# Fitting a nanobody to a bacterial MerR-type protein

How does a binder cover a patch of hydrocarbon that has charges of both signs around it? This site on a bacterial HTH MerR-type domain-containing protein poses that problem: its helices display leucine and isoleucine alongside arginine, lysine and glutamate. Every structure and every effect on binding described here is a computational prediction, not a measurement.

Target: MSQEILYTVPQLSKELAITERTIRFYESKNLIKPKRVGSTRIFNYKDRARLLIILRAKKLGFSLKEIKTYLDLYEVEPSQKIQSKNALKAISHRLFQLEDQKKEINIIIKELKSLKKDIVKTLEHS

Starting nanobody: DVQLQESGGGLVQAGGSLRLSCAASGSFLAFLEVGWWRQAPGKEREFVARILNFDITGLADSVKGRFTISIDSAENTLALQMNRLKPEDTAVYYCFALLGSQYWGQGTQVTVSS

Here is the predicted structure of the unmutated complex.
């Protein structure tokens, strides 16, 4: 039986490569709720896992409001099926947005490649 | 339910190399953390290496410069490349994954002879 690992703000900042201000910001938004010992914030492994979820969801393009809704539902909702349906809706919507963006990016790339080809031809004739 | 299965353990002489693999029943991309821990006889299980959010790698000080952790997305496996092995690296090595719960493999024995 290993001892429970506890973390401070500086330790998590270093481990997760984010600023201490970022961690305190998420606490101020009630996305994480570490215990306090005096003036020091102490994070357990569940608090660390919540922070990892926040960072991953931010990287995937979810808003803090969407992340908070998920985290709040996760803690109070007893049904894993309802949690999964809510997650599926959010993921599906984000995928749809990204697929639309990908189509637009591909159009832009094709246009730039065409322009580049024309400019190269112009330079070869000079 | 996530199941993790380690492979690649064995006996090797000091200075040698081994590559451990961990297969999962689910996609490694779904995990918040994946990694390797080890436990020598009579000692507590200790951290070896991890990847957080598929991005941030961490290594225990005792293995930095010798071990490398990676995910092969095509094979859906987590690997630990162990070089310049020392007798002190002798342990059972466990694959670890975090999703909502913590998941552990059954372990693979690594023995480094002097």
């Amino acid at each position: 039986m290993s001892q429970e690992i506890l973390y401070t703000v500086p330790q998590l900042s270093k481990e997760l490569a984010i600023t201490e201000r970022t961690i305190r910001f998420y606490e101020s938004k009630n996305l994480i709720k570490p215990k306090r010992v005096g003036s020091t914030r102490i994070f357990n492994y569940k608090d660390r896992a919540r922070l990892l979820i926040i960072l991953r969801a931010k990287k995937l393009g979810f808003s803090l409001k969407e992340i908070k809704t998920y985290l709040d539902l996760y803690e109070v909702e007893p049904s894993q099926k309802i949690q999964s349906k809510n997650a599926l809706k959010a993921i599906s919507h984000r995928l749809f947005q990204l697929e639309d963006q990908k189509k637009e990016i591909n159009i832009i790339i094709k246009e730039l490649k065409s322009l580049k080809k024309d400019i190269v031809k112009t330079l070869e004739h000079s | 339910d996530v199941q993790l299965q380690e492979s690649g353990g064995g006996l090797v002489q000091a200075g040698g190399s081994l590559r451990l693999s961990c297969a999962a029943s689910g996609s490694f991309l779904a995990f918040l953390e994946v990694g390797w821990w080890r436990q020598a006889p009579g000692k507590e299980r200790e951290f070896v290496a991890r990847i957080l959010n598929f991005d941030i790698t961490g290594l225990a000080d005792s293995v930095k410069g010798r071990f490398t952790i990676s995910i092969d997305s095509a094979e859906n496996t987590l690997a630990l490349q162990m070089n310049r092995l020392k007798p002190e690296d002798t342990a059972v090595y466990y694959c670890f994954a975090l999703l909502g719960s913590q998941y552990w493999g059954q372990g693979t024995q690594v023995t480094v002879s002097s």

Numbering runs sequentially along each chain, without an antibody scheme. At the start, the binder's CDR1 loop lays Leu32 against target Leu52 and Ile53, pairs Glu33 with target Arg48, and hydrogen bonds through its backbone to target Arg56. CDR2 reaches from target Glu15 to Lys59. Both chains have a leucine at position 52. Each variant is made from the incumbent, the best design so far, and compared with it.

## 1. N53G and G100D

What happens when N53G removes a side chain from CDR2 and G100D adds an acid to CDR3?

Prediction: Binding is weaker. Binder Asn53 hydrogen bonds to the backbone of target Leu52 and rests against that residue and target Arg56; glycine keeps none of this. Binder Gly100 grazes target Tyr74, while aspartate finds no lasting partner. Although binder Phe54 gains contact with target Leu60, the missing amide is a plausible cost.

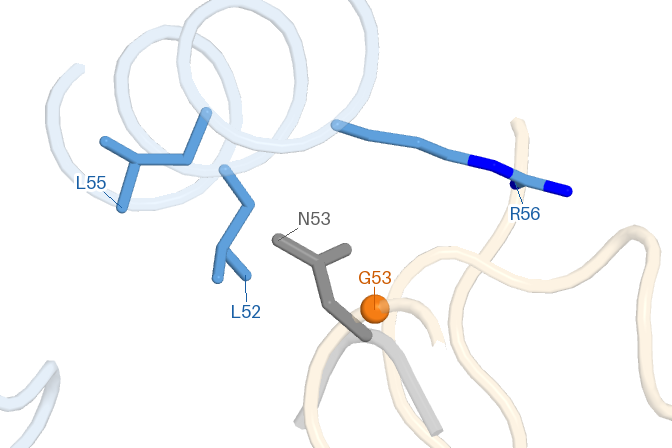
N53G beside target Leu52, Leu55 and Arg56, with the old side chain gray, the new one orange and target residues blue. These views use one predicted model apiece and draw its polar contacts as dashes; the text counts only contacts that most of the models share.

## 2. L32I and D55E

What about an isomer, L32I, together with a longer acid, D55E?

Prediction: Binding is essentially unchanged, and the starting design stays. Isoleucine keeps the leucine's contacts with target Leu52 and Ile53 and adds Ala49, while glutamate preserves the salt bridge to target Lys59. The backbone at binder positions 99 and 100 also gains hydrogen bonds to target Tyr74, so additional contacts need not bring a net benefit.

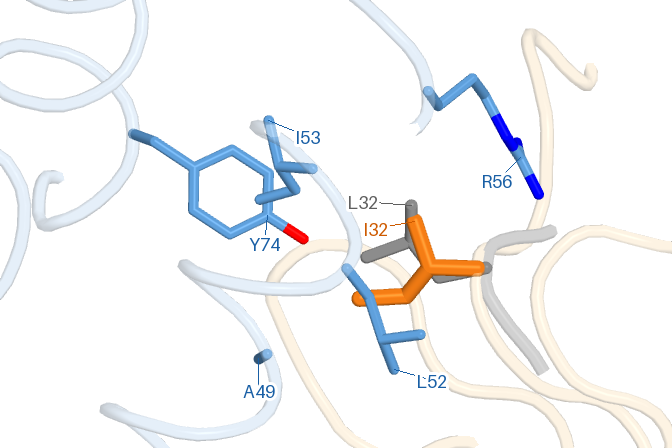
L32I with target Ala49, Leu52, Ile53, Arg56 and Tyr74.

## 3. L32R and I56L

Suppose L32R introduces a positive charge and I56L moves a methyl branch. What follows?

Prediction: Binding is much weaker. In the incumbent, binder Leu32 covers target Leu52 and Ile53, and binder Ile56 meets target Leu16. The variant cannot be placed reliably, so its contacts are unknown. Arginine on a nonpolar patch near target Arg56 seems the likelier problem, though neither replacement is tested alone.

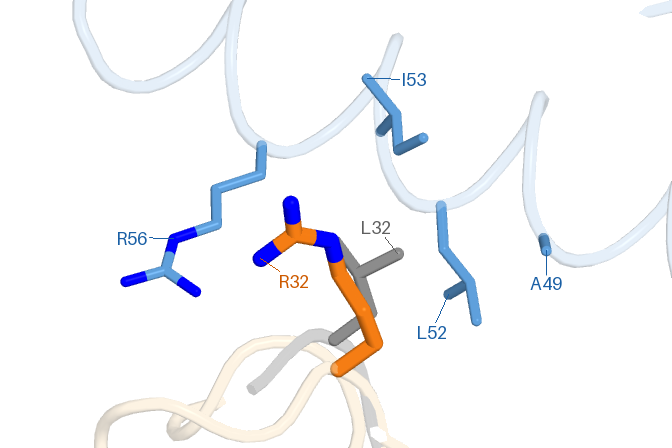
L32R with target Ala49, Leu52, Ile53 and Arg56.

## 4. D55E and G100N

How does D55E fare when its partner is G100N?

Prediction: Binding is stronger, and this variant becomes the incumbent. Binder Glu55 keeps the salt bridge to target Lys59 and now also lies against that lysine, perhaps thanks to its extra methylene. Binder Asn100 brushes target Tyr74 and Gln80, where glycine brushes only the tyrosine. Elsewhere, binder Leu98 settles onto target Tyr45 and Ala49. Credit cannot be divided between the replacements, and both carry forward.

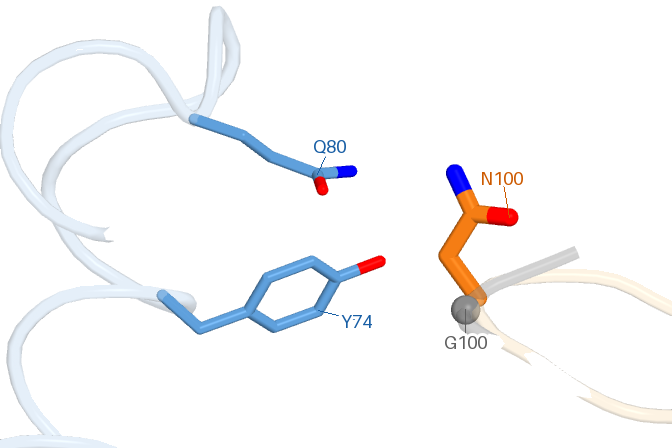
G100N with target Tyr74 and Gln80.

## 5. L32D and N53R

What if opposite charges enter CDR1 and CDR2 through L32D and N53R?

Prediction: The variant binds far more weakly, and no trustworthy arrangement emerges. The incumbent's Leu32 covers target Ala49, Leu52 and Ile53, and its Asn53 hydrogen bonds to both target Arg56 and the target Leu52 backbone. Burying aspartate would mean stripping away its water, and arginine would face a like charge, so either could be responsible.

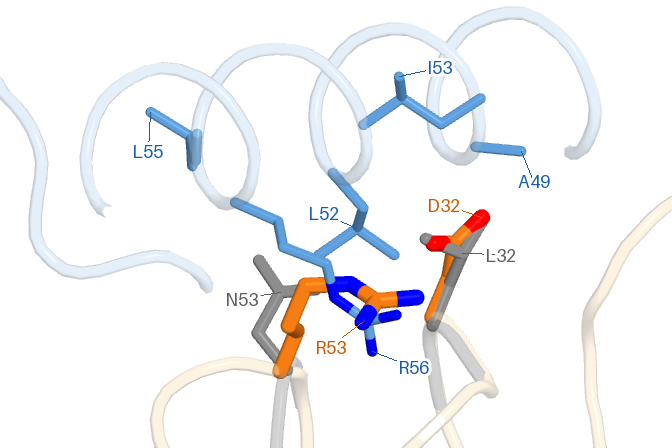
L32D and N53R, laid onto the earlier design's pose, with target Ala49, Leu52, Ile53, Leu55 and Arg56.

## 6. F31Y and Q102W

What comes of adding a hydroxyl with F31Y and an indole ring with Q102W?

Prediction: Weaker binding results. Binder position 31 still hydrogen bonds to target Arg56 through its backbone, and tryptophan leans on target Tyr45 as glutamine does. Binder Trp37 gains contact with target Met1, but binder Leu98 leaves target Tyr45 and Ala49. The larger ring at 102 may crowd that leucine out.

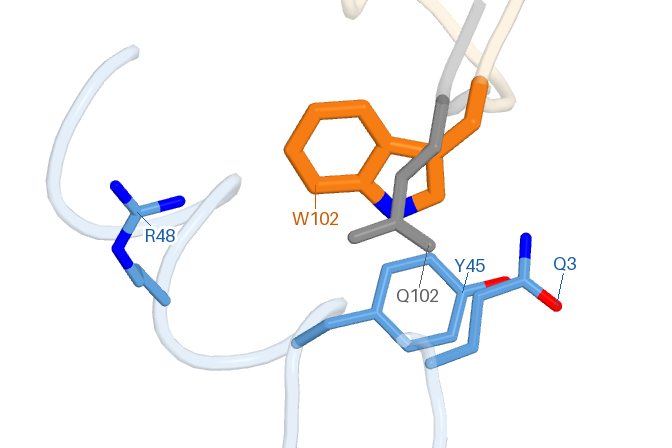
Q102W with target Gln3, Tyr45 and Arg48.

## 7. R50L and L52F

How does the site respond to a more hydrophobic CDR2, with R50L and L52F?

Prediction: Binding becomes much weaker. The incumbent's Arg50 forms a salt bridge with target Glu15, despite lying near target Arg48, and its Leu52 fits against target Glu15 and Leu52. The variant's position is too uncertain to read contacts from. Leucine cannot make the salt bridge, and phenylalanine may be too bulky for the space.

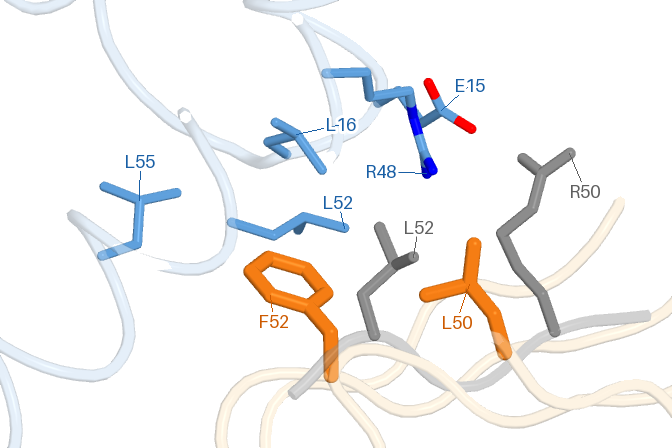
L52F and R50L with target Glu15, Leu16, Arg48, Leu52 and Leu55.

## 8. N53M and L98E

What if N53M makes a polar position nonpolar while L98E does the reverse?

Prediction: This pair gives far weaker binding, with no dependable model of the complex. Methionine lacks the amide with which binder Asn53 hydrogen bonds to the target. Glutamate brings a charge to where binder Leu98 covers target Tyr45 and Ala49. Both are plausible mismatches.

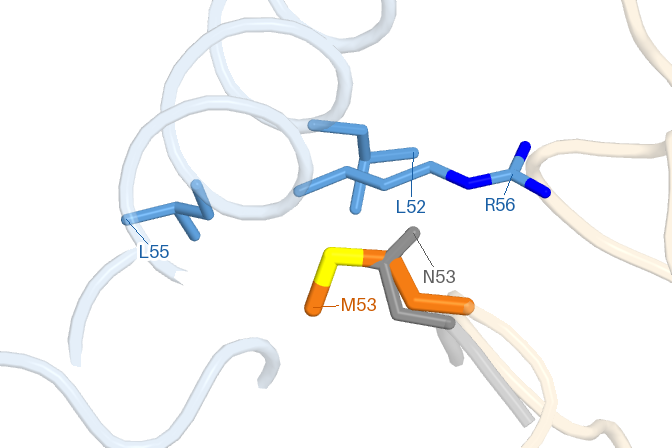
N53M with target Leu52, Leu55 and Arg56.

## 9. R50K and F54L

R50K exchanges one base for another, and F54L trades a ring for a branched chain. Which way does binding move?

Prediction: It grows stronger, and both replacements join the incumbent. Like arginine, binder Lys50 forms a salt bridge with target Glu15 and sits near target Arg48, but it also nestles against the glutamate. Binder Leu54 only skims target Arg56, on which phenylalanine rests, while binder Ile56 regains contact with target Leu16. Slimmer side chains may let CDR2 seat better, though their separate effects are unknown.

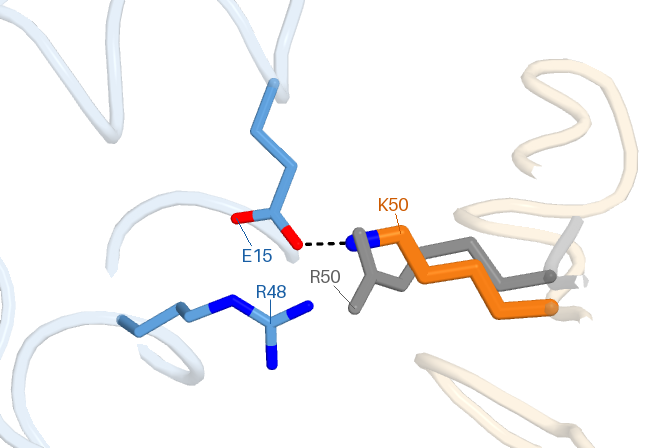
R50K with target Glu15 and Arg48.

## 10. L32Q and N53D

What do an amide from L32Q and an acid from N53D do together?

Prediction: They make binding much weaker, and the nanobody has no clear placement. Glutamine is probably too polar to stand in for leucine over target Ala49, Leu52 and Ile53. Aspartate has the shape of binder Asn53, but its charged side chain cannot donate a hydrogen bond to the target Leu52 backbone.

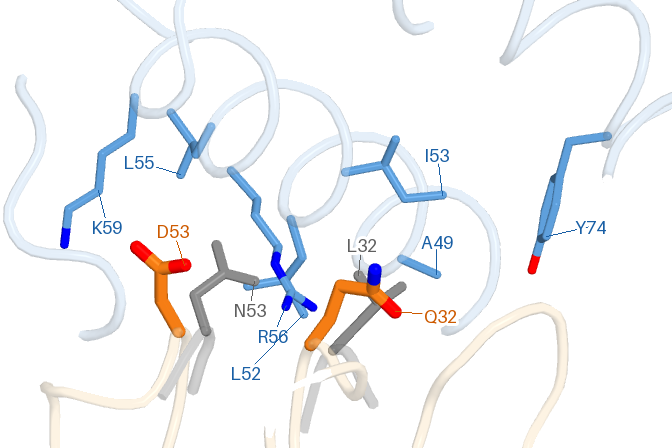
L32Q and N53D with target Ala49, Leu52, Ile53, Leu55, Arg56, Lys59 and Tyr74.

## 11. L32S and L99G

What happens when L32S and L99G shrink a pair of leucines?

Prediction: Binding is weaker than the incumbent's. Binder Ser32 still meets target Leu52 but no longer covers Ala49 or Ile53. Binder Gly99 loses the backbone hydrogen bond to target Tyr74, possibly because glycine loosens the loop. Binder Leu54 gains contact with target Arg56, yet binder Ala30 and Asn53 lose their hydrogen bonds to it, and binder Trp37 leaves target Ile5.

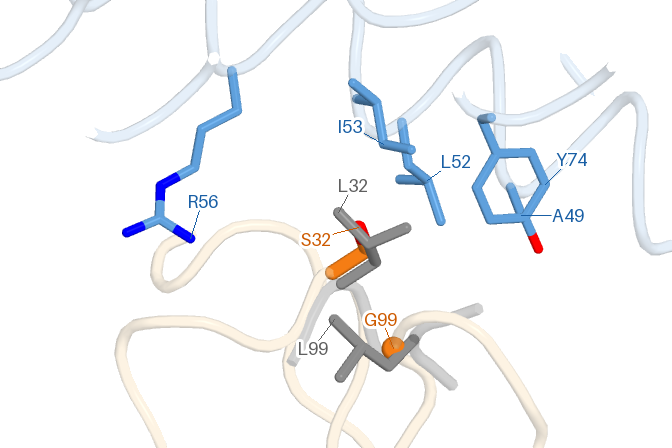
L32S and L99G with target Ala49, Leu52, Ile53, Arg56 and Tyr74.

## 12. N53D and L99F

N53D puts an acid near target Arg56 and Lys59, this time alongside L99F. What is the effect?

Prediction: Binding is far weaker. Binder Asp53 forms salt bridges with both basic residues, but gives up asparagine's packing and backbone hydrogen bond at target Leu52. Binder Leu29 also loses its backbone bond to target Arg56, while binder Phe99 keeps leucine's backbone bond to target Tyr74. This suggests that a well-placed neutral amide can be worth more than new charge pairs, although phenylalanine may contribute to the loss.

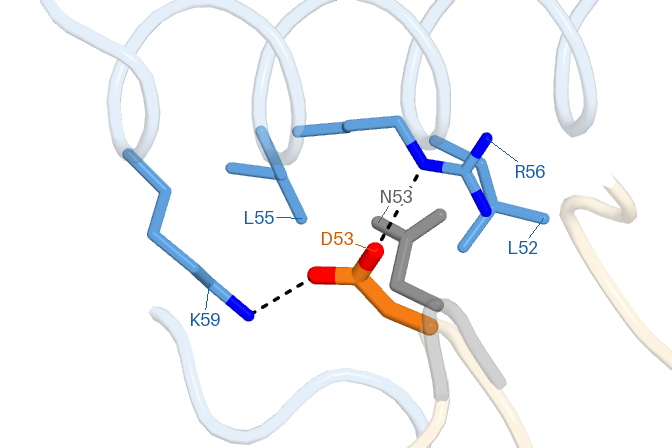
N53D with target Leu52, Leu55, Arg56 and Lys59.

## 13. L52S and L54A

How does CDR2 do with the smaller side chains of L52S and L54A?

Prediction: The result is weaker binding. Binder Leu52 presses on target Glu15 and Leu52, whereas serine only grazes target Arg48 and Leu52. Alanine gives up an already faint contact with target Arg56. Binder Asn53 loses its hydrogen bond to that arginine, binder Ile56 leaves target Leu16, and binder Glu33 ends up near the like-charged target Glu15. The leucines may therefore help position their neighbours.

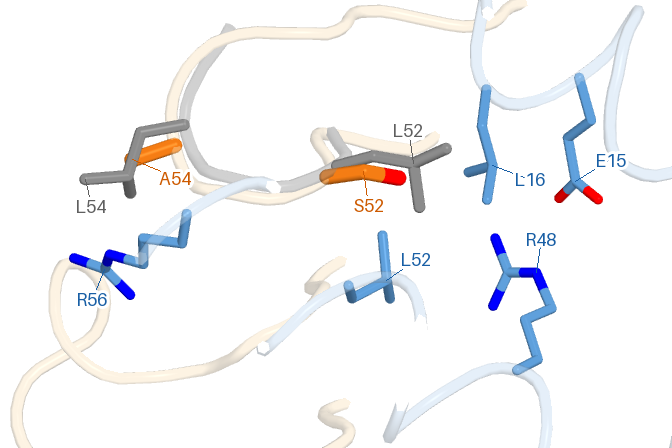
L52S and L54A with target Glu15, Leu16, Arg48, Leu52 and Arg56.

## 14. L52W and N53Y

And with the large aromatic side chains of L52W and N53Y?

Prediction: Much weaker binding follows. Tryptophan keeps contact with target Leu52 but trades target Glu15 for Leu16, apparently displacing binder Ile56. Tyrosine lies against target Leu55 and Arg56 without asparagine's hydrogen bonds, and binder Glu33 again approaches target Glu15. Extra surface seems a poor substitute for the original fit.

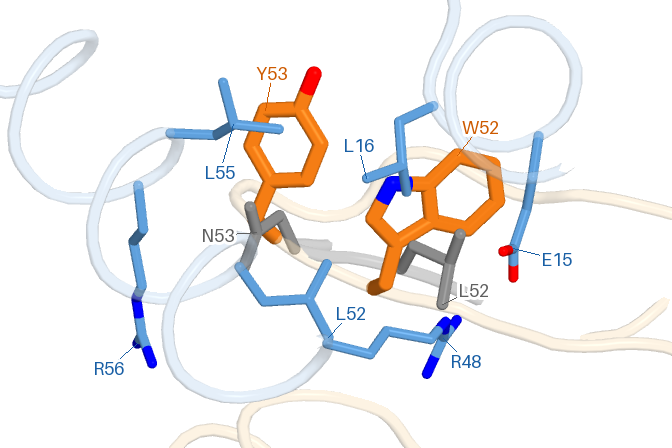
N53Y and L52W with target Glu15, Leu16, Arg48, Leu52, Leu55 and Arg56.

## 15. A30H and L98I

What if A30H adds a ring to CDR1 while L98I shifts a branch in CDR3?

Prediction: The variant binds more weakly. Binder Ala30 hydrogen bonds through its backbone to target Arg56, which histidine merely brushes. Binder Ile98 makes only glancing contact with target Arg48 and Ala49, where leucine sits on target Tyr45 and Ala49. Shape may matter here as well as hydrophobicity.

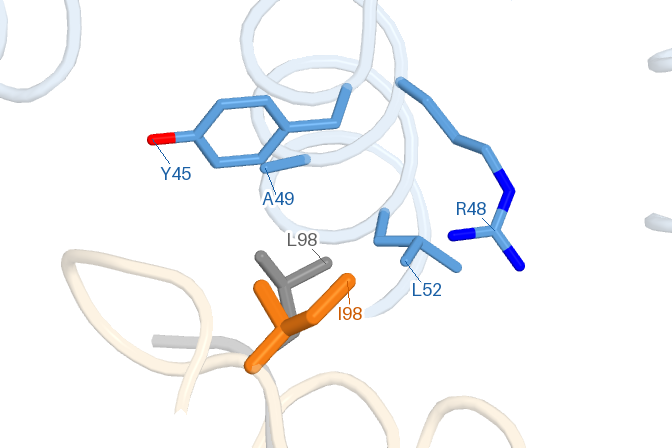
L98I with target Tyr45, Arg48, Ala49 and Leu52.

## 16. L54K and L98F

Where do a new positive charge, L54K, and a new ring, L98F, take the design?

Prediction: Binding comes out weaker. Lysine loses leucine's light touch on target Arg56, perhaps through repulsion. Binder Phe98 keeps the contacts with target Tyr45 and Ala49, and binder Asn100 gains a hydrogen bond to target Gln83. However, binder Gln102 leaves target Tyr45 and binder Trp37 leaves target Ile5, so the ring may fit at its neighbours' expense.

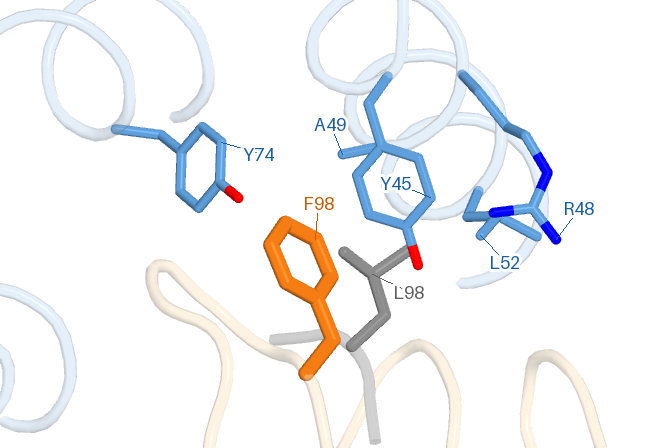
L98F with target Tyr45, Arg48, Ala49, Leu52 and Tyr74.

## What this target wants

The best design is variant 9, which carries R50K, F54L, D55E and G100N. Its predicted binding is much stronger than that of the start, and its interface is modelled with moderate confidence.

Final nanobody: DVQLQESGGGLVQAGGSLRLSCAASGSFLAFLEVGWWRQAPGKEREFVAKILNLEITGLADSVKGRFTISIDSAENTLALQMNRLKPEDTAVYYCFALLNSQYWGQGTQVTVSS

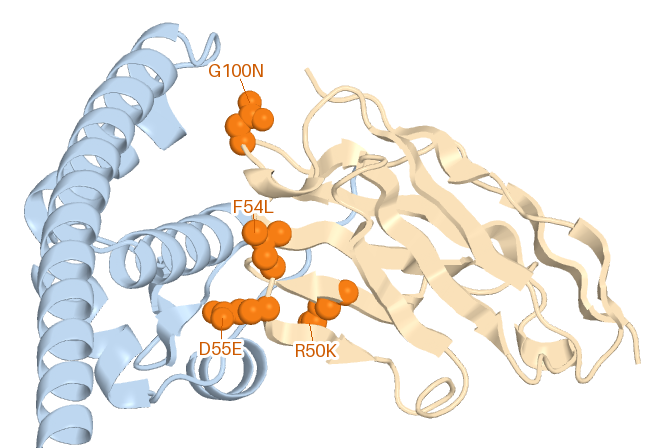
The final complex, with the target pale blue, the binder pale orange and side chains that differ from the start as orange spheres.

The predictions favor medium-sized aliphatic side chains on the target's helices: leucine or isoleucine at binder 32 over target Ala49, Leu52 and Ile53, leucine at binder 52 against target Glu15 and Leu52, and leucine at binder 98 on target Tyr45 and Ala49. They also favor binder Asn53, which hydrogen bonds to the target Leu52 backbone and joins the CDR1 backbone in holding target Arg56.

Around this core, the favored design pairs binder Glu33, Lys50 and Glu55 with target Arg48, Glu15 and Lys59, respectively. Because every variant combines replacements, warnings about single positions remain inferences. The predictions argue against polar or charged side chains at binder 32, giving up Asn53 even for salt bridges, removing the positive charge at binder 50, and changing the size or shape of the binder's leucines at 52 and 98.